The binder covers a surface of the addiction module toxin RelE where a strand runs into a helix, with hydrophobic side chains flanked by charged ones. It is an 87-residue minibinder that meets this surface mainly through its first and third helices.

Target sequence: MDYKRYRILYSPRVIDSLDKRYQYIAEEIGSVEAARRKVANIRKDINRLKIFPQAGFDADEKFGKKLDPHYQTRGLTLSKDYIVLYTIVEDTVRLAYLLPSKSDYMKLFKTKSRYD

Starting binder: MKTDFEQLPESAQEELVEEVEDFLDNLASMSEEEKKGFFRRIKRIRKSVGLSKEDLKSVISQLFRILGDEEQMKALEEVLKEVLKDD

Here is the predicted structure of the unmutated complex.
Amino acid sequence: MDYKRYRILYSPRVIDSLDKRYQYIAEEIGSVEAARRKVANIRKDINRLKIFPQAGFDADEKFGKKLDPHYQTRGLTLSKDYIVLYTIVEDTVRLAYLLPSKSDYMKLFKTKSRYD
Amino acid sequence: MKTDFEQLPESAQEELVEEVEDFLDNLASMSEEEKKGFFRRIKRIRKSVGLSKEDLKSVISQLFRILGDEEQMKALEEVLKEVLKDD
């Protein structure tokens, strides 16, 4: 199959979100192996965007707010636990946020952020 | 508990993530010369933003932990040794 392949670029915010999840499982649950497995599973789900970057929903429309000044933000639910928010720039899928699926997105996007 | 990665200029953050991701994606087929190129580029980024060796170690370790699988993590010690060397 000669489908176009996209590169995945993790934003600093997404790196931090994954690291916090890793640390919680490794330290509070007490299992480094479970922490590694959880992060690996999230990455596996994200990697589907290398082939199918349009798989998600229109996040700008769903949240009623344009989340990136230049590009449409899309969202993809990951294994019912998380939603990843991303933009597509040429051949690159830029991951902008990784949020628990039960997050209050309105409060999140109203709060000042160094990476918004 | 705040990571030093978040305090870097945004362009340096993006460059480091891209470099580590490319390294991990190609690690199984990289030549020694290609690896040396990677180490050199990481050192250049560190110097351009004035990042201490301790902070670079923390950032690289974090990126490997998040972006690397268990097999790729085995390369971390060598990478740290090389990127922390003086010229």
């Amino acid at each position: 199959m000669d489908y176009k392949r996209y590169r995945i670029l993790y934003s600093p915010r997404v790196i931090d979100s994954l690291d916090k999840r890793y640390q919680y499982i490794a330290e509070e649950i007490g299992s480094v192996e479970a922490a590694r497995r959880k992060v690996a599973n999230i990455r596996k789900d994200i990697n589907r965007l290398k082939i199918f970057p349009q798989a998600g929903f229109d996040a700008d429309e769903k949240f009623g707010k344009k989340l990136d000044p230049h590009y449409q933000t899309r969202g993809l639910t990951l294994s019912k636990d998380y939603i990843v928010l991303y933009t597509i720039v040429e051949d690159t899928v830029r991951l902008a946020y990784l949020l628990p699926s039960k997050s209050d997105y309105m409060k999140l996007f109203k709060t000042k952020s160094r990476y918004d | 508990m705040k990571t030093d990665f978040e305090q870097l200029p945004e362009s340096a953050q993006e460059e480091l993530v891209e470099e580590v991701e490319d390294f991990l994606d190609n690690l199984a087929s990289m030549s020694e010369e290609e690896k040396k190129g990677f180490f050199r580029r990481i050192k250049r980024i560190r110097k351009s933003v004035g990042l201490s060796k301790e902070d670079l170690k923390s950032v690289i370790s974090q990126l490997f932990r998040i972006l690397g699988d268990e097999e790729q993590m085995k390369a971390l010690e060598e990478v740290l040794k090389e990127v922390l060397k003086d010229d």

All structures and changes in binding described here come from computation rather than laboratory measurement. Each candidate mutates the current lead, initially the starting binder.

## Candidate 1

Q: What does p.Leu63Lys/p.Gly68Gln do in helix 3 and the following loop?

A: It is strongly disfavored by the calculation, which cannot place the binder reliably. Binder Leu63 lies against target Ile15, so lysine probably brings charge into a hydrophobic contact, though Gln68 may also contribute.

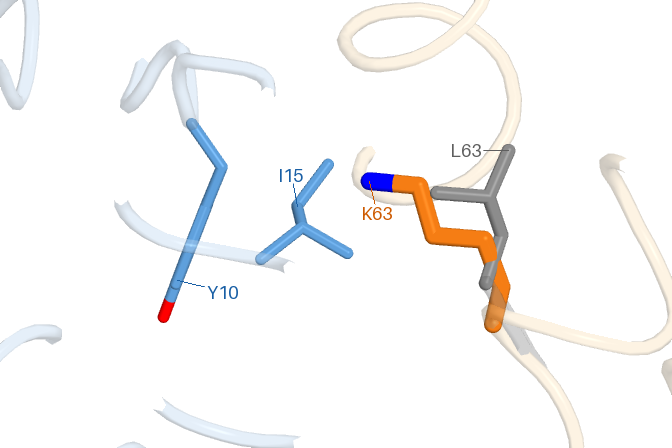
Binder p.Leu63Lys near target Tyr10 and Ile15, with the old side chain gray, the new one orange and target residues blue. Dashes in these pictures mark polar contacts in a single prediction; a bond that most other predictions lack is treated as absent in the text.

## Candidate 2

Q: How does p.Glu18Lys/p.Asp22Leu fare in helix 1?

A: It ranks about level and is not kept. Binder Lys18 gains contact with target Leu9, while Leu22 gives up the salt bridge to target Arg7. The effects may be small or may cancel.

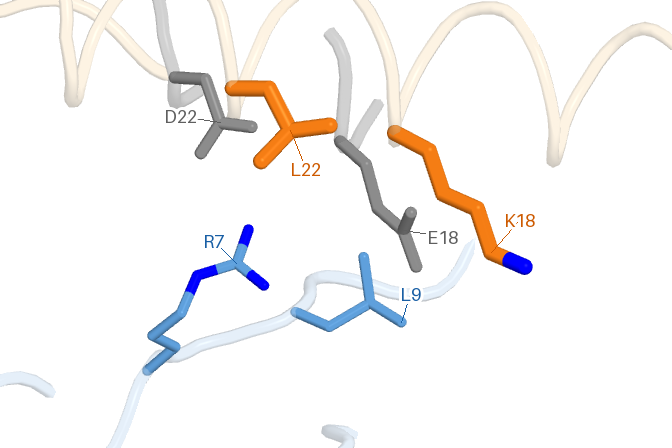
Binder p.Glu18Lys/p.Asp22Leu with target Arg7 and Leu9.

## Candidate 3

Q: What about p.Gln7Lys/p.Arg65Lys, in the opening loop and helix 3?

A: This candidate is predicted to bind more weakly, and its placement is uncertain. Binder Gln7 has no lasting contact, whereas Arg65 pairs with target Asp19 and rests on target Tyr22. The shorter lysine may not reproduce that arrangement.

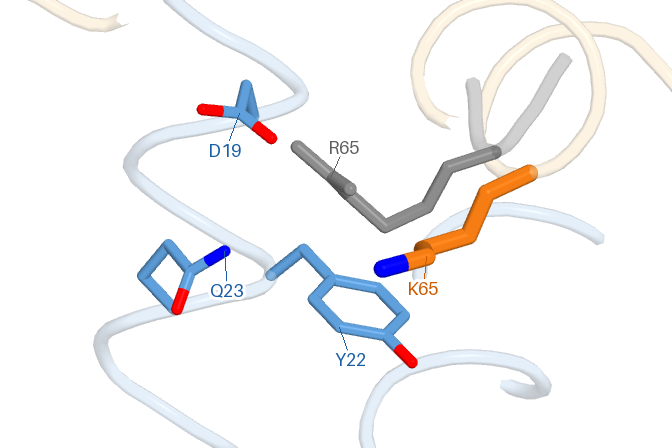
Binder p.Arg65Lys with target Asp19, Tyr22 and Gln23.

## Candidate 4

Q: How does helix 3 respond to p.Arg65Gln/p.Leu67Val?

A: The design ranks far lower, with no dependable bound structure. Glutamine lacks the charge to pair with target Asp19, and valine may fall short of target Tyr10 and Ile15, which binder Leu67 touches.

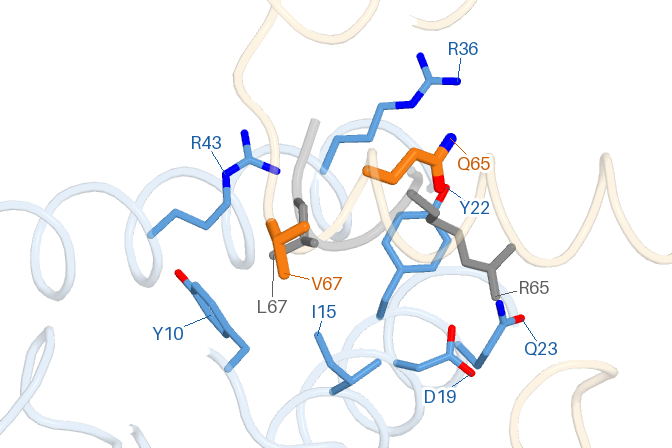
Binder p.Arg65Gln/p.Leu67Val with target residues including Tyr10, Ile15, Asp19 and Tyr22.

## Candidate 5

Q: What follows from p.Glu21Gln in helix 1?

A: It is expected to enhance affinity greatly and becomes the current lead. Binder Glu21 simply rests against target Tyr10, but Gln21 hydrogen-bonds to the backbone of target Ile8 and Tyr10. Unlike a carboxylate, an amide both donates and accepts hydrogen bonds, which plausibly suits an exposed strand.

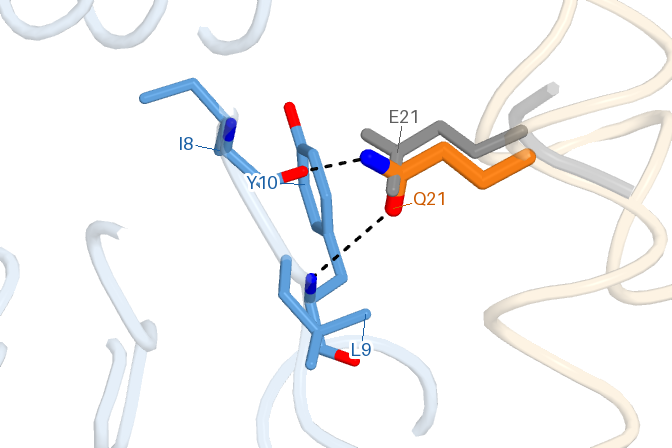
Binder p.Glu21Gln with target Ile8, Leu9 and Tyr10.

## Candidate 6

Q: What does p.Gln21Trp do at the same position?

A: Predicted binding is much weaker. Tryptophan touches target Tyr10 but loses the backbone hydrogen bonds, and its large ring may fit poorly beside the strand.

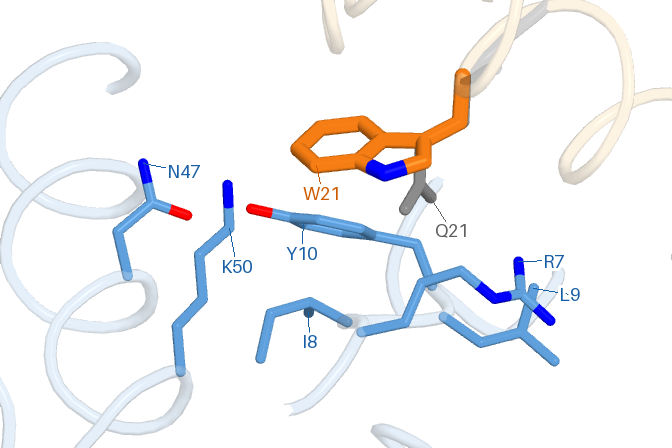
Binder p.Gln21Trp with target residues including Arg7, Ile8, Leu9 and Tyr10.

## Candidate 7

Q: How does p.Met1Lys/p.Arg65His fare at the N-terminus and in helix 3?

A: The calculation disfavors it. Binder His65 retains contact with target Tyr22 but loses the salt bridge to target Asp19. That seems the likelier cause, since binder Met1 only grazes the target.

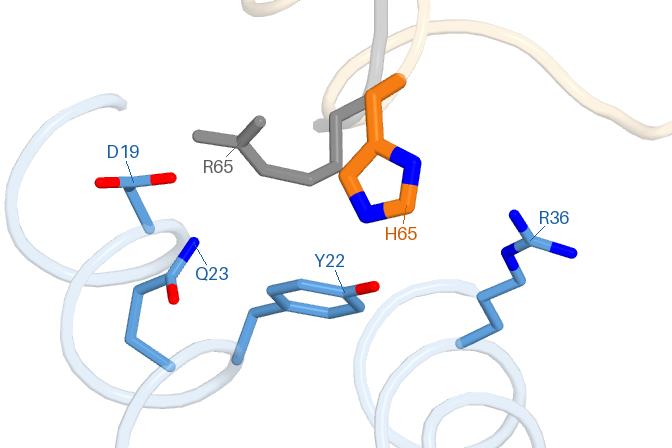
Binder p.Arg65His with target Asp19, Tyr22, Gln23 and Arg36.

## Candidate 8

Q: What about p.Ser61Arg/p.Gly68Ala, in helix 3 and the following loop?

A: It ranks higher, and both mutations join the current lead. The contacts do not explain why: binder position 61 still has no lasting partner, and Ala68 keeps glycine's backbone hydrogen bond to target Arg43. Alanine might stiffen the loop.

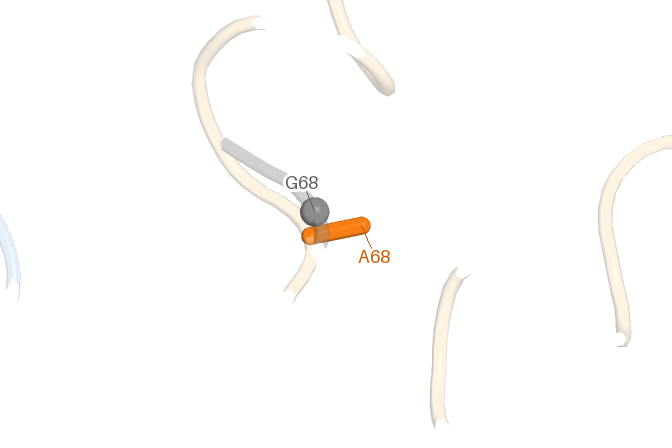
Binder p.Gly68Ala, with no target residue close enough to draw.

## Candidate 9

Q: What comes of p.Gln21Phe/p.Asp69Glu, in helix 1 and the loop after helix 3?

A: The pair is expected to reduce affinity sharply. Binder Phe21 touches target Ile8 without hydrogen bonding, while binder Val17 and Glu18 lose contact with target Ile15 and Leu9, respectively. The ring may displace helix 1, outweighing a new salt bridge from binder Glu69 to target Arg43.

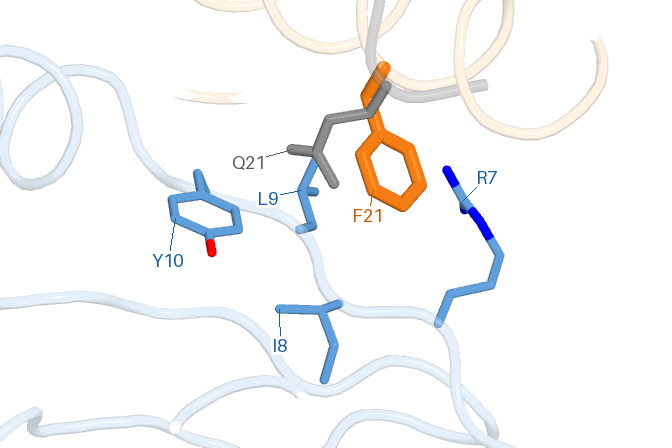
Binder p.Gln21Phe with target Arg7, Ile8, Leu9 and Tyr10.

## Candidate 10

Q: How does helix 1 respond to p.Glu14Asp/p.Asp25Ile?

A: The design ranks far lower. The shorter binder Asp14 only brushes target Pro12, and Ile25 loses a faint contact with target Lys50. Target Ile15 now meets binder Gln62 instead of Val17, suggesting a shifted interface.

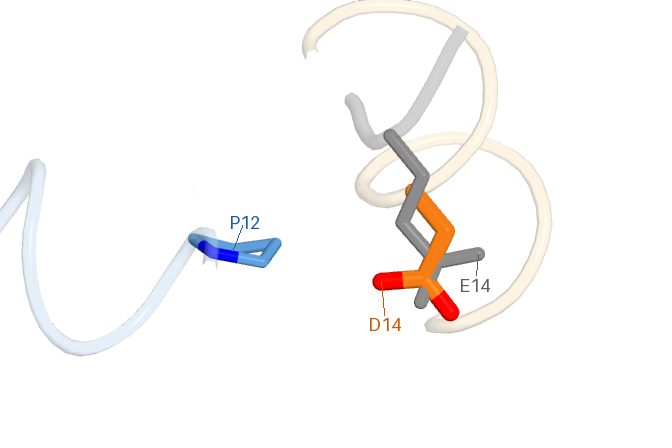
Binder p.Glu14Asp with target Pro12.

## Candidate 11

Q: What does p.Gln21Ile/p.Asp22Arg do in helix 1?

A: Predicted affinity is about unchanged, so the current lead stays. The hydrogen bonds to the target strand and the salt bridge to target Arg7 disappear, but binder Ile21 nestles against target Leu9 and Tyr10. Compact hydrophobic packing may compensate.

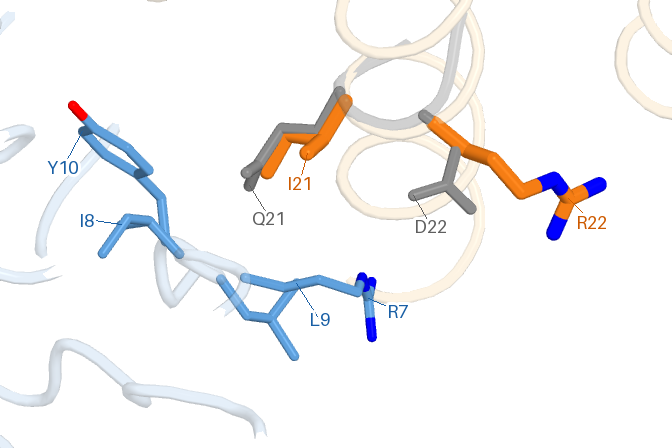
Binder p.Gln21Ile/p.Asp22Arg with target Arg7, Ile8, Leu9 and Tyr10.

## Candidate 12

Q: How does p.Arg65Ser fare in helix 3?

A: It is predicted to bind more weakly. Serine still touches target Tyr22 but forms no salt bridge with target Asp19. This single mutation supports a role for arginine's long, charged side chain.

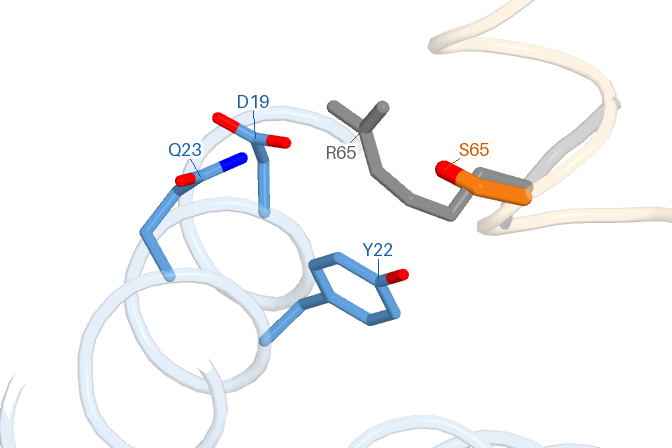
Binder p.Arg65Ser with target Asp19, Tyr22 and Gln23.

## Candidate 13

Q: What about p.Asp22Glu/p.Gln62Arg, in helices 1 and 3?

A: The calculation shows no clear preference, and neither mutation is kept. Binder Glu22 preserves the salt bridge to target Arg7, and Arg62 adds one to target Asp19. That acid already pairs with binder Arg65, so another partner may add little.

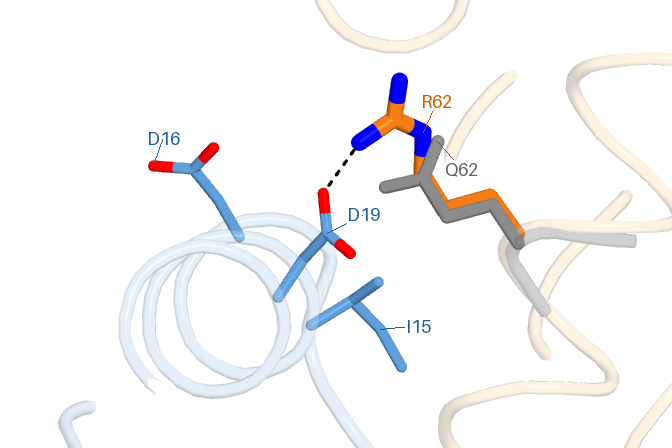
Binder p.Gln62Arg with target Ile15, Asp16 and Asp19.

## Candidate 14

Q: What follows from p.Ser11Lys, early in helix 1?

A: It ranks about the same and is set aside. Neither side chain engages the target consistently, which probably explains the indifference.

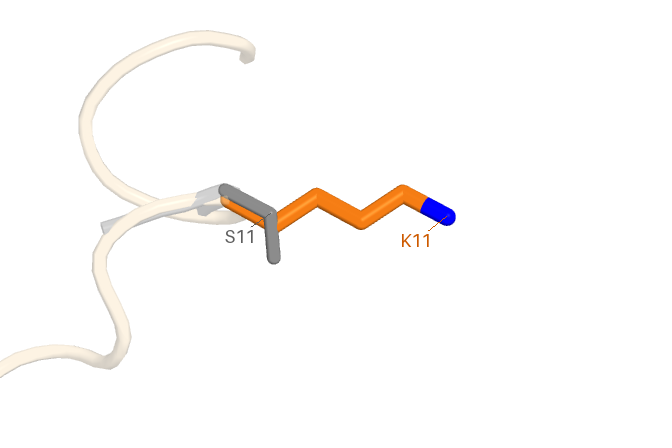
Binder p.Ser11Lys, with no target residue near enough to show.

## Candidate 15

Q: How does p.Asp4Ala/p.Gln62Leu fare in the opening loop and helix 3?

A: It is predicted to bind more tightly and becomes the current lead. Binder position 4 has no lasting contact either way, and Leu62 lies against target Asp19 as glutamine does. Leucine may improve packing or helix stability, but the contacts do not reveal which mutation helps.

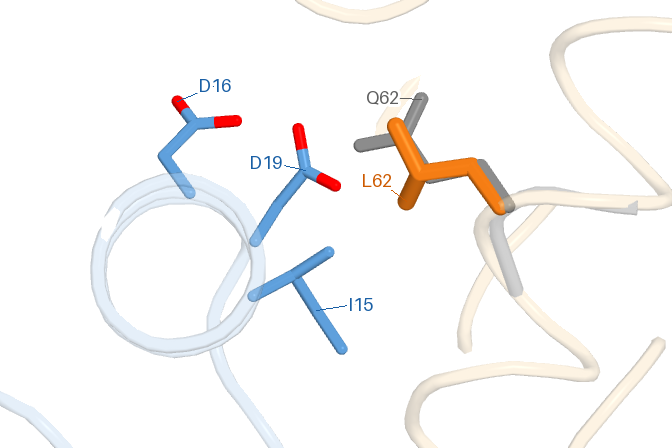
Binder p.Gln62Leu with target Ile15, Asp16 and Asp19.

## Candidate 16

Q: What comes of p.Glu14Asp/p.Val17Trp in helix 1?

A: The calculation strongly disfavors it and finds no convincing placement. Binder Val17 fits against target Tyr10 and Ile15, where tryptophan may be too large. Shortening binder Glu14 beside target Pro12, as in candidate 10, could also be responsible.

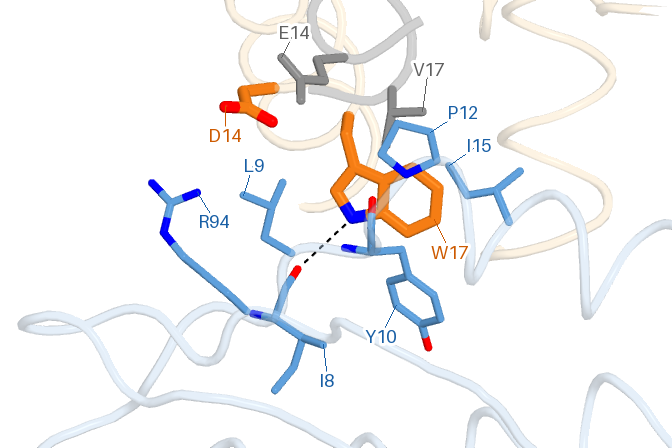
Binder p.Glu14Asp/p.Val17Trp with target residues including Tyr10, Pro12 and Ile15.

## Candidate 17

Q: How does helix 3 respond to p.Leu62Phe/p.Leu67Ala?

A: A large drop in affinity is expected, and the bound arrangement is uncertain. Binder Ala67 lacks most of the side chain that meets target Tyr10 and Ile15, while binder Phe62 may crowd target Asp19.

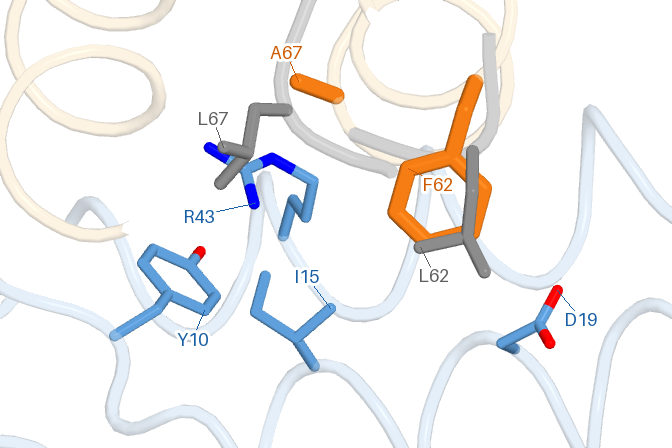
Binder p.Leu62Phe/p.Leu67Ala with target Tyr10, Ile15, Asp19 and Arg43.

## What the predictions favor

Candidate 15 ranks highest overall, far above the start, and carries p.Asp4Ala/p.Glu21Gln/p.Ser61Arg/p.Gln62Leu/p.Gly68Ala.

Final binder: MKTAFEQLPESAQEELVEEVQDFLDNLASMSEEEKKGFFRRIKRIRKSVGLSKEDLKSVIRLLFRILADEEQMKALEEVLKEVLKDD

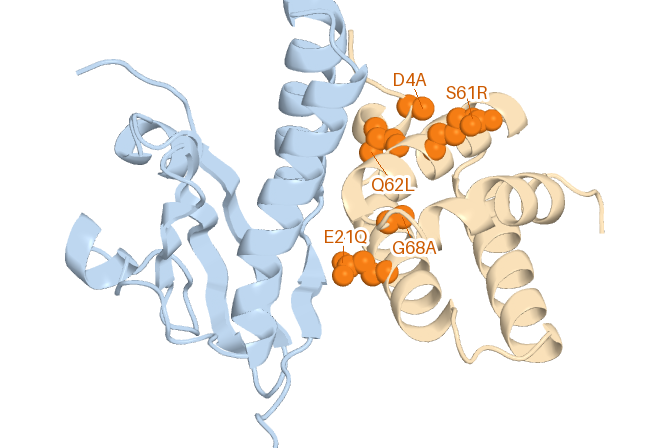
The final complex, with the target pale blue, the binder pale orange and side chains that differ from the start as orange spheres.

Along the target strand, the predictions favor glutamine at binder position 21, hydrogen-bonded to the backbone of target Ile8 and Tyr10. Isoleucine appears tolerated there, while glutamate and large aromatics are disfavored. Around target Tyr10 and Ile15, the modelled interface rests on aliphatic side chains: binder Val17, Leu63, Ile66 and Leu67. Target Asp19 and Tyr22 are best served by binder Arg65, since every candidate replacing it ranks lower, even with lysine.

Binder Leu62 and Ala68 belong to favored pairs, while the salt bridge from position 22 appears dispensable. Although the evidence comes from paired mutations, the predictions argue against shortening binder Glu14, enlarging Val17, putting a charge at position 63 or shrinking Leu67.